# Mutating a minibinder against the purine nucleoside phosphorylase BT_4389

A loop histidine, with arginines nearby, marks the site on the bacterial purine nucleoside phosphorylase BT_4389 where a 77-residue minibinder lays its third helix.

Target sequence: MISITKDKRMLGYESLSSYSNISHFVTTRQGGCSEGNYASFNCTPYSGDEAEKVRRNQTLLMEGMSQIPEELVIPVQTHETNYLLIGDAYLSASSQQRQEMLHGVDALITREPGYCLCISTADCVPVLVYDKKHGAIAAIHAGWRGTVAYIVRDTLLRMEKEFGTSGEDVVACIGPSISLASFEVGEEVYEAFQKNGFDMPRISIRKEETGKHHIDLWEANRMQILAFGVPSGQVELARICTYIHHDEFFSARRLGIKSGRILSGIMIHK

Starting binder: MTDEELARLIHAGFLILKRNPGASRREVYREIQKEGSGEAAATAHQLLFDMLDEFQIDDPDNAEFQDEASAARVLRR

Predicted structure:
Amino acid sequence: MISITKDKRMLGYESLSSYSNISHFVTTRQGGCSEGNYASFNCTPYSGDEAEKVRRNQTLLMEGMSQIPEELVIPVQTHETNYLLIGDAYLSASSQQRQEMLHGVDALITREPGYCLCISTADCVPVLVYDKKHGAIAAIHAGWRGTVAYIVRDTLLRMEKEFGTSGEDVVACIGPSISLASFEVGEEVYEAFQKNGFDMPRISIRKEETGKHHIDLWEANRMQILAFGVPSGQVELARICTYIHHDEFFSARRLGIKSGRILSGIMIHK
Amino acid sequence: MTDEELARLIHAGFLILKRNPGASRREVYREIQKEGSGEAAATAHQLLFDMLDEFQIDDPDNAEFQDEASAARVLRR
């Protein structure tokens, strides 16, 4: 990943940074005002952090962007496969209605300039999508429940229906998240992936030390992107484990549920 | 909002799931909103499902969520 800001507050993907008509970012823990398990750059509301510190961090985030968004679109994520199109219905909605529309949403899609699509993670997989032909974007939160339920595939299929998106025109990025080495799971999680048709030898190992399975959420989500027809050279993986690198990135498995979140965002320029 | 208020609202959300196993996650949010402020309800809603995902807790009778004190302990890890 490349640094967008000198203080390493915000990172970007090499593949997306070549497009001047979009902005994107992945936040680190650096350069904010939050404290404790939220230290320091928590931009996500609904995490239990102080609202004023979140607002100050969001101001710093927007100052670090090359173009100020009309809105940071941040859903309340519930680890399902629901998506929201940021289009006419959302744009015509009141602020109160928009807040209601954003509950129980784990993926966002749009073609509207100025709306920064955001998703929050701490170990779960963030995926940013750019359709360079149709000027469409997506942000996807893929925890293990969303991954096993094919949220990435479903979001891409919805972009195809709404925008005409085709795999050859997609650039997709998988961000900092929990690695295979760190993502120890119980038998029920392993069985869920097996039942849902995942190639288990490709996405799992069994650790001799614990006798427990580990799941490769990076590969499990990458397979969905490739199956949609995205060329492998247009899929970028950060390959940064948030559990191991919890000094630079928030990790709920390290810090607890009451901790900060990584914010990943993508926006079409006006 | 305090950890006690948050634990109370999370516990309320768990009770809604226990009483209505087929409730959508948006329906759970609307019921939590009856118990607390909009911000507190949205926070409790997100953290409830983060907990269920992280700890792989799907059983509405799970001992860790049977009362407010238990919910508070899970919040602290």
């Amino acid at each position: 990943m490349i640094s967008i800001t000198k203080d390493k507050r915000m990172l970007g993907y090499e593949s997306l940074s070549s497009y001047s008509n979009i902005s994107h970012f992945v936040t680190t823990r650096q350069g904010g005002c939050s404290e404790g398990n939220y230290a320091s750059f928590n931009c996500t509301p609904y995490s239990g952090d102080e609202a004023e510190k979140v607002r100050r961090n969001q101001t710093l985030l927007m100052e670090g962007m090359s173009q100020i968004p009309e809105e940071l679109v941040i859903p309340v994520q519930t680890h399902e496969t629901n998506y929201l199109l940021i289009g006419d219905a959302y744009l015509s909605a009141s602020s109160q209605q928009r807040q209601e529309m954003l509950h129980g949403v784990d993926a966002l899609i749009t073609r509207e300039p100025g709306y920064c699509l955001c998703i929050s993670t701490a170990d779960c997989v963030p995926v940013l999508v750019y359709d360079k032909k149709h000027g469409a974007i997506a942000a996807i939160h893929a925890g293990w429940r969303g991954t096993v339920a094919y949220i990435v595939r479903d979001t891409l299929l919805r972009m195809e229906k709404e925008f005409g998106t085709s795999g050859e025109d997609v650039v997709a990025c998988i961000g900092p998240s929990i690695s295979l080495a760190s993502f120890e799971v119980g038998e029920e999680v392993y069985e869920a992936f097996q039942k849902n048709g995942f190639d288990m030898p490709r996405i799992s190992i069994r650790k001799e030390e614990t006798g427990k399975h580990h799941i490769d959420l990076w590969e499990a989500n990458r397979m969905q992107i490739l199956a949609f027809g995205v060329p492998s050279g247009q899929v970028e993986l950060a390959r940064i484990c948030t559990y191991i690198h919890h000094d630079e990135f928030f990790s709920a498995r390290r810090l607890g549920i009451k901790s900060g979140r990584i914010l990943s965002g993508i926006m079409i320029h006006k | 909002m305090t950890d006690e208020e948050l634990a109370r609202l999370i516990h309320a959300g768990f009770l809604i799931l226990k009483r209505n196993p087929g409730a959508s996650r948006r329906e759970v949010y609307r019921e939590i909103q009856k118990e607390g402020s909009g911000e507190a309800a949205a926070t409790a809603h997100q953290l409830l499902f983060d907990m269920l995902d992280e700890f792989q807790i799907d059983d509405p009778d799970n001992a860790e969520f049977q009362d407010e004190a238990s919910a508070a302990r899970v919040l602290r890890r």

All structures and binding changes here are computed, not measured. Each variant is made from the working design, the best so far, and compared with it. Target residues are labelled as such, and all others belong to the binder.

1. D50N removes the charge from a helix 3 aspartate that hydrogen bonds to target H79, rests against target I257 and forms a salt bridge with target R261. The mutation is predicted to weaken binding. Asparagine keeps only the hydrogen bond, which suggests that the charge pairing and packing matter.

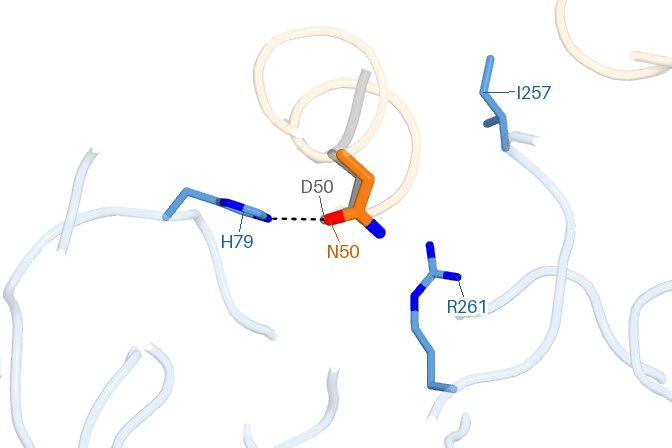
D50N beside target H79, I257 and R261, with the old side chain gray, the new one orange and target residues blue. Each close-up shows one of several predicted models, with close polar atoms joined by dashes; the description keeps to bonds found in a majority of the models.

2. I57A shortens a residue in the loop after helix 3 that only grazes target R145. The prediction is essentially unchanged, and I57 stays. Alanine makes no lasting contact, so the larger side chain probably adds little.

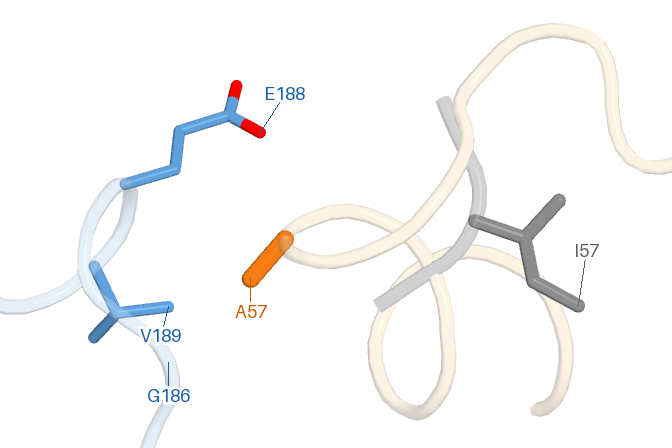
I57A near target G186, E188 and V189, with the old binder overlaid on the new pose.

3. F49Y adds a hydroxyl to a helix 3 ring that lies against target T78. The variant comes out ahead in the prediction and becomes the working design. Tyrosine keeps the same packing and gains no hydrogen bond, so its own contacts do not explain the improvement.

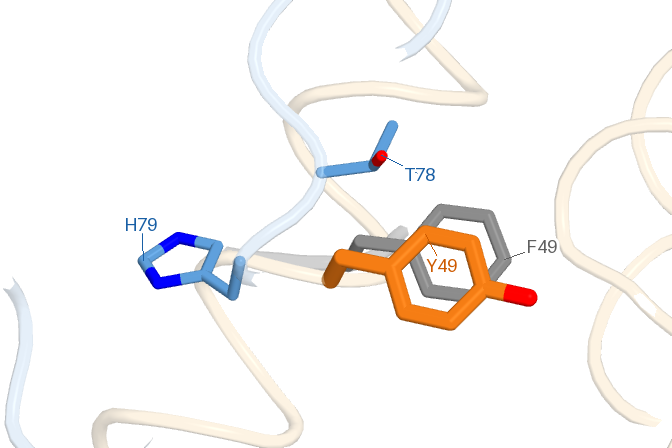
F49Y with target T78 and H79.

4. D53E lengthens a helix 3 acid that touches target H79 and hydrogen bonds to target W144. This is predicted to strengthen binding and is carried forward. Glutamate nestles against target G143, W144 and R145, hydrogen bonds to the backbone of the latter two and forms a salt bridge with the arginine. The extra methylene likely brings the carboxylate within better reach of these partners.

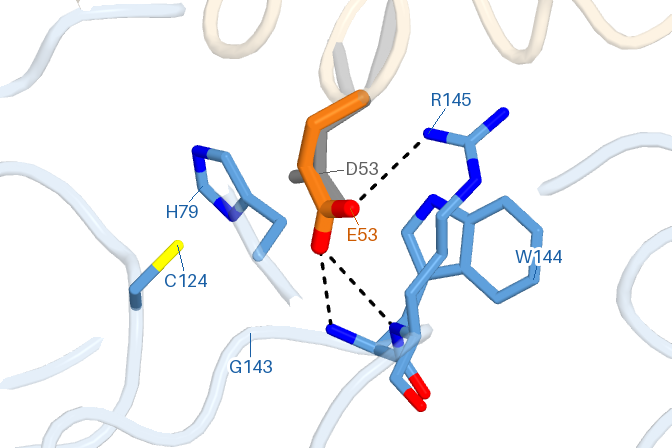
D53E among target H79, C124, G143, W144 and R145.

5. L6K puts a positive charge on helix 1, where leucine brushes target K258. The result is a predicted loss. Lysine reaches target G48 and hydrogen bonds to its backbone, but a like charge near target K258 may outweigh that bond.

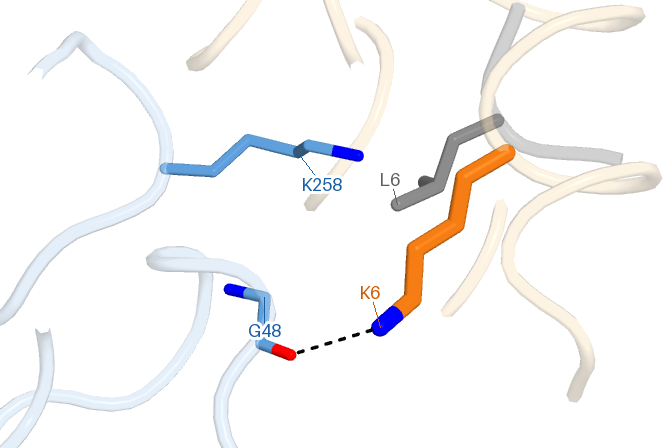
L6K with target G48 and K258.

6. H45S, D58T and A71I arrive together. On helix 3, H45 leans on target V76 and T78; in the loop, D58 pairs with target R145; on helix 4, A71 has no stable target contact. The predicted gain is large, and all three mutations join the working design. Serine hydrogen bonds to target H103, threonine gives up the salt bridge, and isoleucine stays off the interface. Elsewhere, E39 meets target Y46 and Q56 bonds to the backbone of target E184. The binder may be seated better, but no single mutation can be credited.

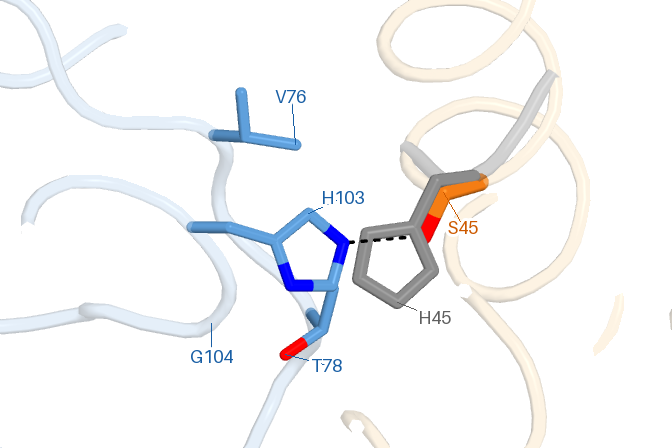
H45S with target V76, T78, H103 and G104.

7. A42R replaces a small helix 3 residue that sits against target Y46. Predicted binding holds level, so alanine remains. Arginine keeps that contact, reaches target V76 and hydrogen bonds to target Q99. The cost of ordering a long, flexible side chain may cancel these additions.

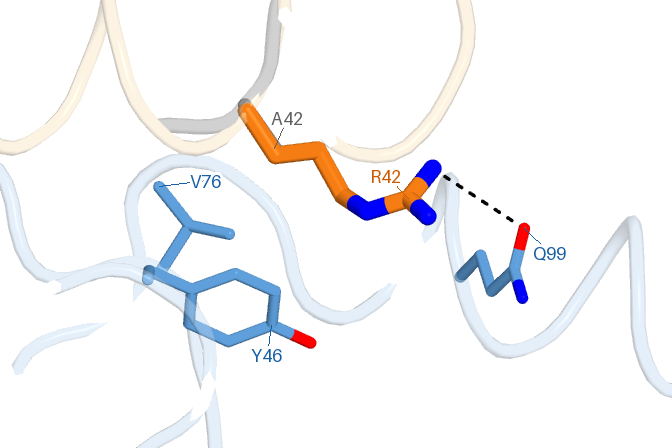
A42R with target Y46, V76 and Q99.

8. E39W, Y49T and L52R alter helix 3, where E39 touches target Y46, Y49 touches target T78 and the backbone of L52 bonds to target R145. The variant falls far behind in the prediction. Tryptophan adds packing and threonine adds hydrogen bonds, but R52 sits close to the like charge of target R145, and D50 loses its bond to target H79. Repulsion and removal of the ring at 49 are plausible causes that cannot be separated here.

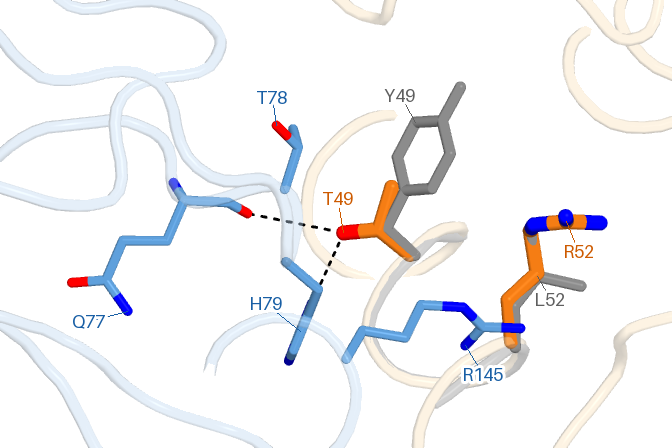
Y49T and L52R with target Q77, T78, H79 and R145.

9. D50I puts a hydrophobic side chain in place of the aspartate that engages target H79, I257 and R261. It is expected to hurt binding. Isoleucine lies against target H79 and I257 but forms neither the hydrogen bond nor the salt bridge, so packing alone seems insufficient.

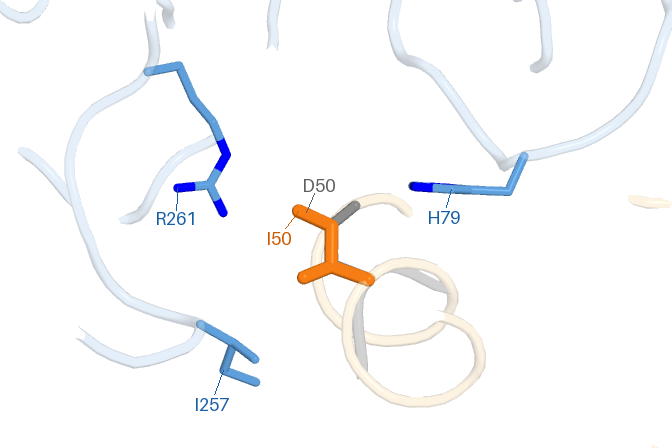
D50I with target H79, I257 and R261.

10. Q56H changes a loop glutamine that hydrogen bonds to the backbone of target E184 and G186 and rests on target V185 and V189. Weaker binding is predicted. Histidine keeps the valine contacts and adds target W144, but loses the backbone bonds. Its rigid ring probably cannot place a donor and an acceptor where the amide did.

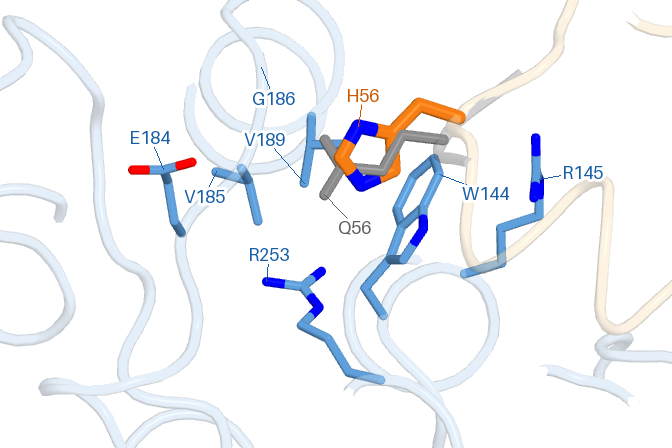
Q56H with target W144, E184, V185, G186 and V189.

11. L52F enlarges a helix 3 residue whose backbone bonds to target R145. The prediction shows no real difference, and leucine is retained. Phenylalanine makes the same bond and nothing more, as fits a contact that does not use the side chain.

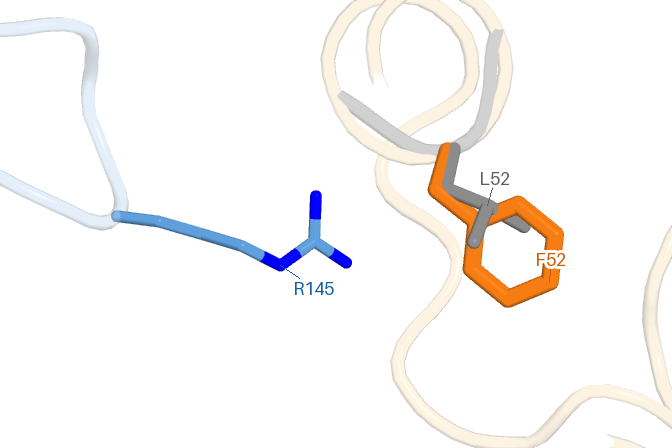
L52F beside target R145.

12. D50E, E54Q and Q56Y are combined. D50 engages target H79, I257 and R261, while Q56 holds the backbone of target E184 and G186. E54, on helix 3, pairs with target R253 and touches target I257, though it lies near the like charge of target D123. The combination comes out behind in the prediction. E50 retains only its salt bridge, Q54 only its contact with target I257, and Y56 has no persistent partner. Any of these losses could be responsible.

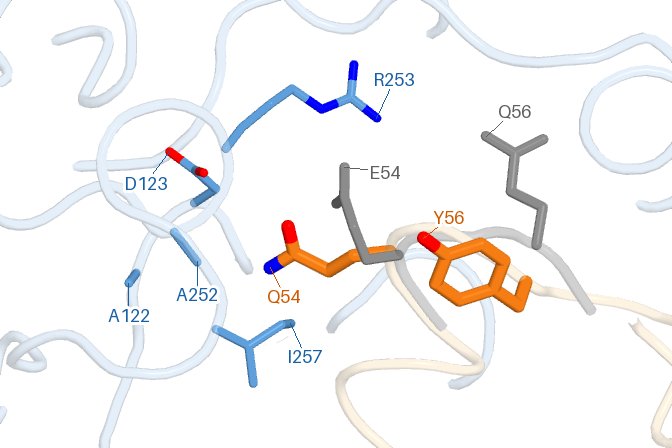
Q56Y and E54Q near target D123, R253 and I257, with the old binder overlaid on the new pose.

13. E39F and T43V change helix 3 residues that touch target Y46, and Q56D replaces the glutamine bonded to the target's backbone. Together they give a predicted loss. F39 and V43 still meet target Y46, and F39 adds target P45, while D56 trades the glutamine's contacts for a salt bridge with target R145. Given Q56H, that trade is a reasonable suspect, though it is not isolated.

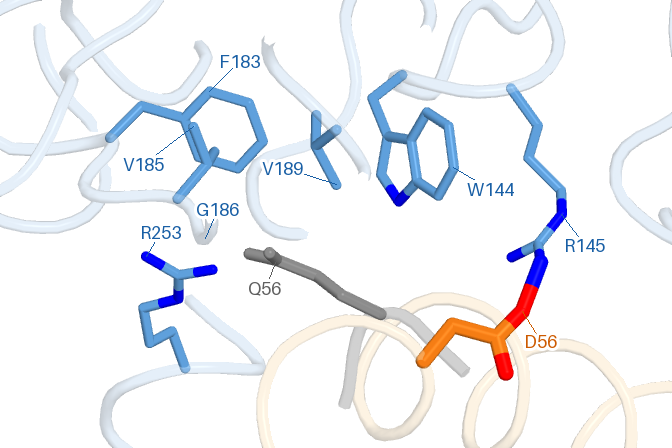
Q56D with target W144, R145, V185, G186 and V189.

14. Q56K puts a charged amine in place of the amide that bonds to target E184 and G186. It is predicted to weaken binding sharply. Lysine lies against target W144 and E188, abandoning both the backbone bonds and the valines. Giving up that packing too may explain why it fares worse than histidine.

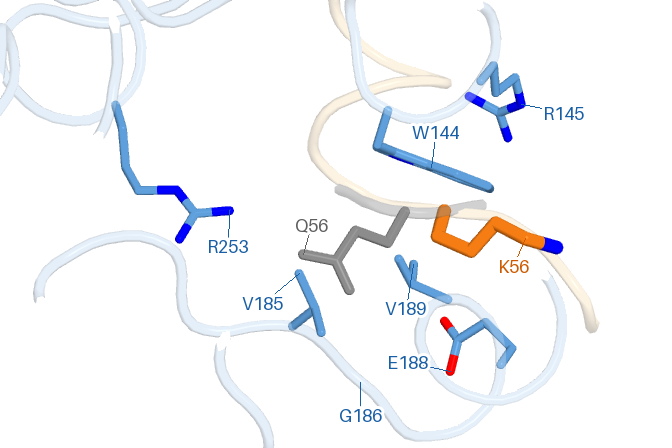
Q56K with target W144, V185, G186, E188 and V189.

15. L6Q, I57E and R77W are spread across the binder. L6 now rests on target K258, the backbone of I57 bonds to target R145, and the terminal R77 skims target N37, L255 and G256. The set is expected to hurt binding. Q6 loses its contact, E57 keeps the backbone bond, and W77 settles against target G256. Losing leucine at 6 may contribute, as with L6K, but the other mutations cannot be excluded.

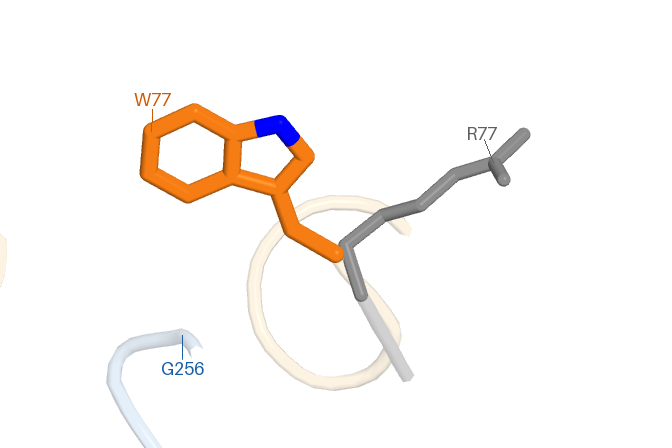
R77W beside target G256.

16. E54D shortens the acid that pairs with target R253, touches target I257 and lies near target D123. The prediction is about even, so glutamate stays. Aspartate keeps the salt bridge and the isoleucine contact while avoiding target D123, which suggests that either length serves.

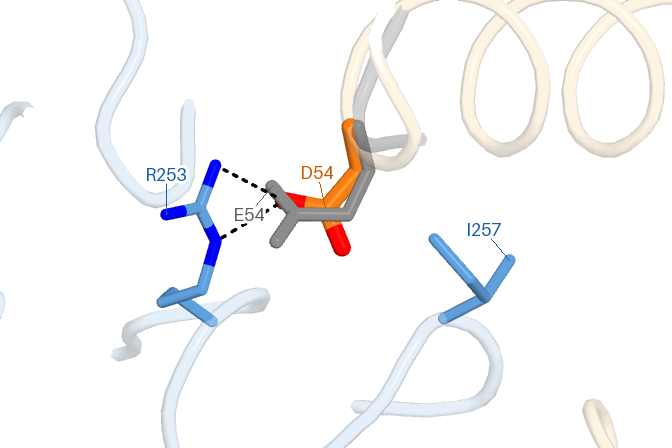
E54D with target R253 and I257.

The best design overall is variant 6, which carries H45S, F49Y, D53E, D58T and A71I. Its interface is modelled with confidence, and it comes out far ahead of the start in the prediction.

Final binder: MTDEELARLIHAGFLILKRNPGASRREVYREIQKEGSGEAAATASQLLYDMLEEFQITDPDNAEFQDEASIARVLRR

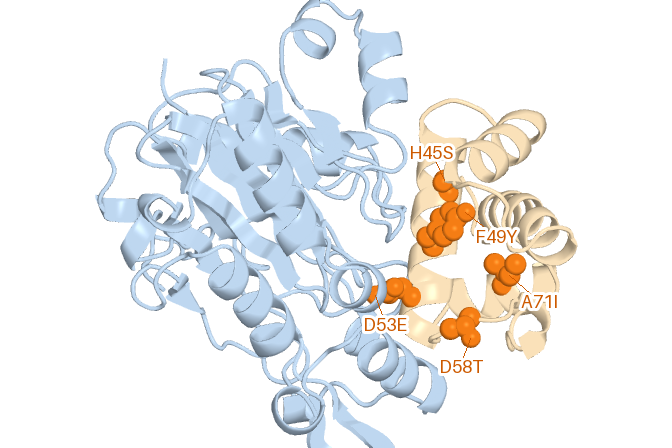
The final complex, with the target pale blue, the binder pale orange and the side chains that differ from the start as orange spheres.

Against this target, the predictions favor well-placed polar side chains on helix 3 and the following loop. They prefer aspartate at 50, between target H79 and R261, and glutamate at 53, long enough to reach the backbone of target W144 and R145. Glutamine suits 56, where it bonds to the backbone of target E184 and G186, and either acid at 54 can pair with target R253. Tyrosine is preferred to phenylalanine at 49, against target T78, while S45, T58 and I71 are supported only as a set.

The predictions argue against removing the charge at 50, replacing the glutamine at 56 or putting lysine at 6, and less certainly against a positive charge at 52, beside target R145. Larger side chains at 42 and 52 bring no predicted gain.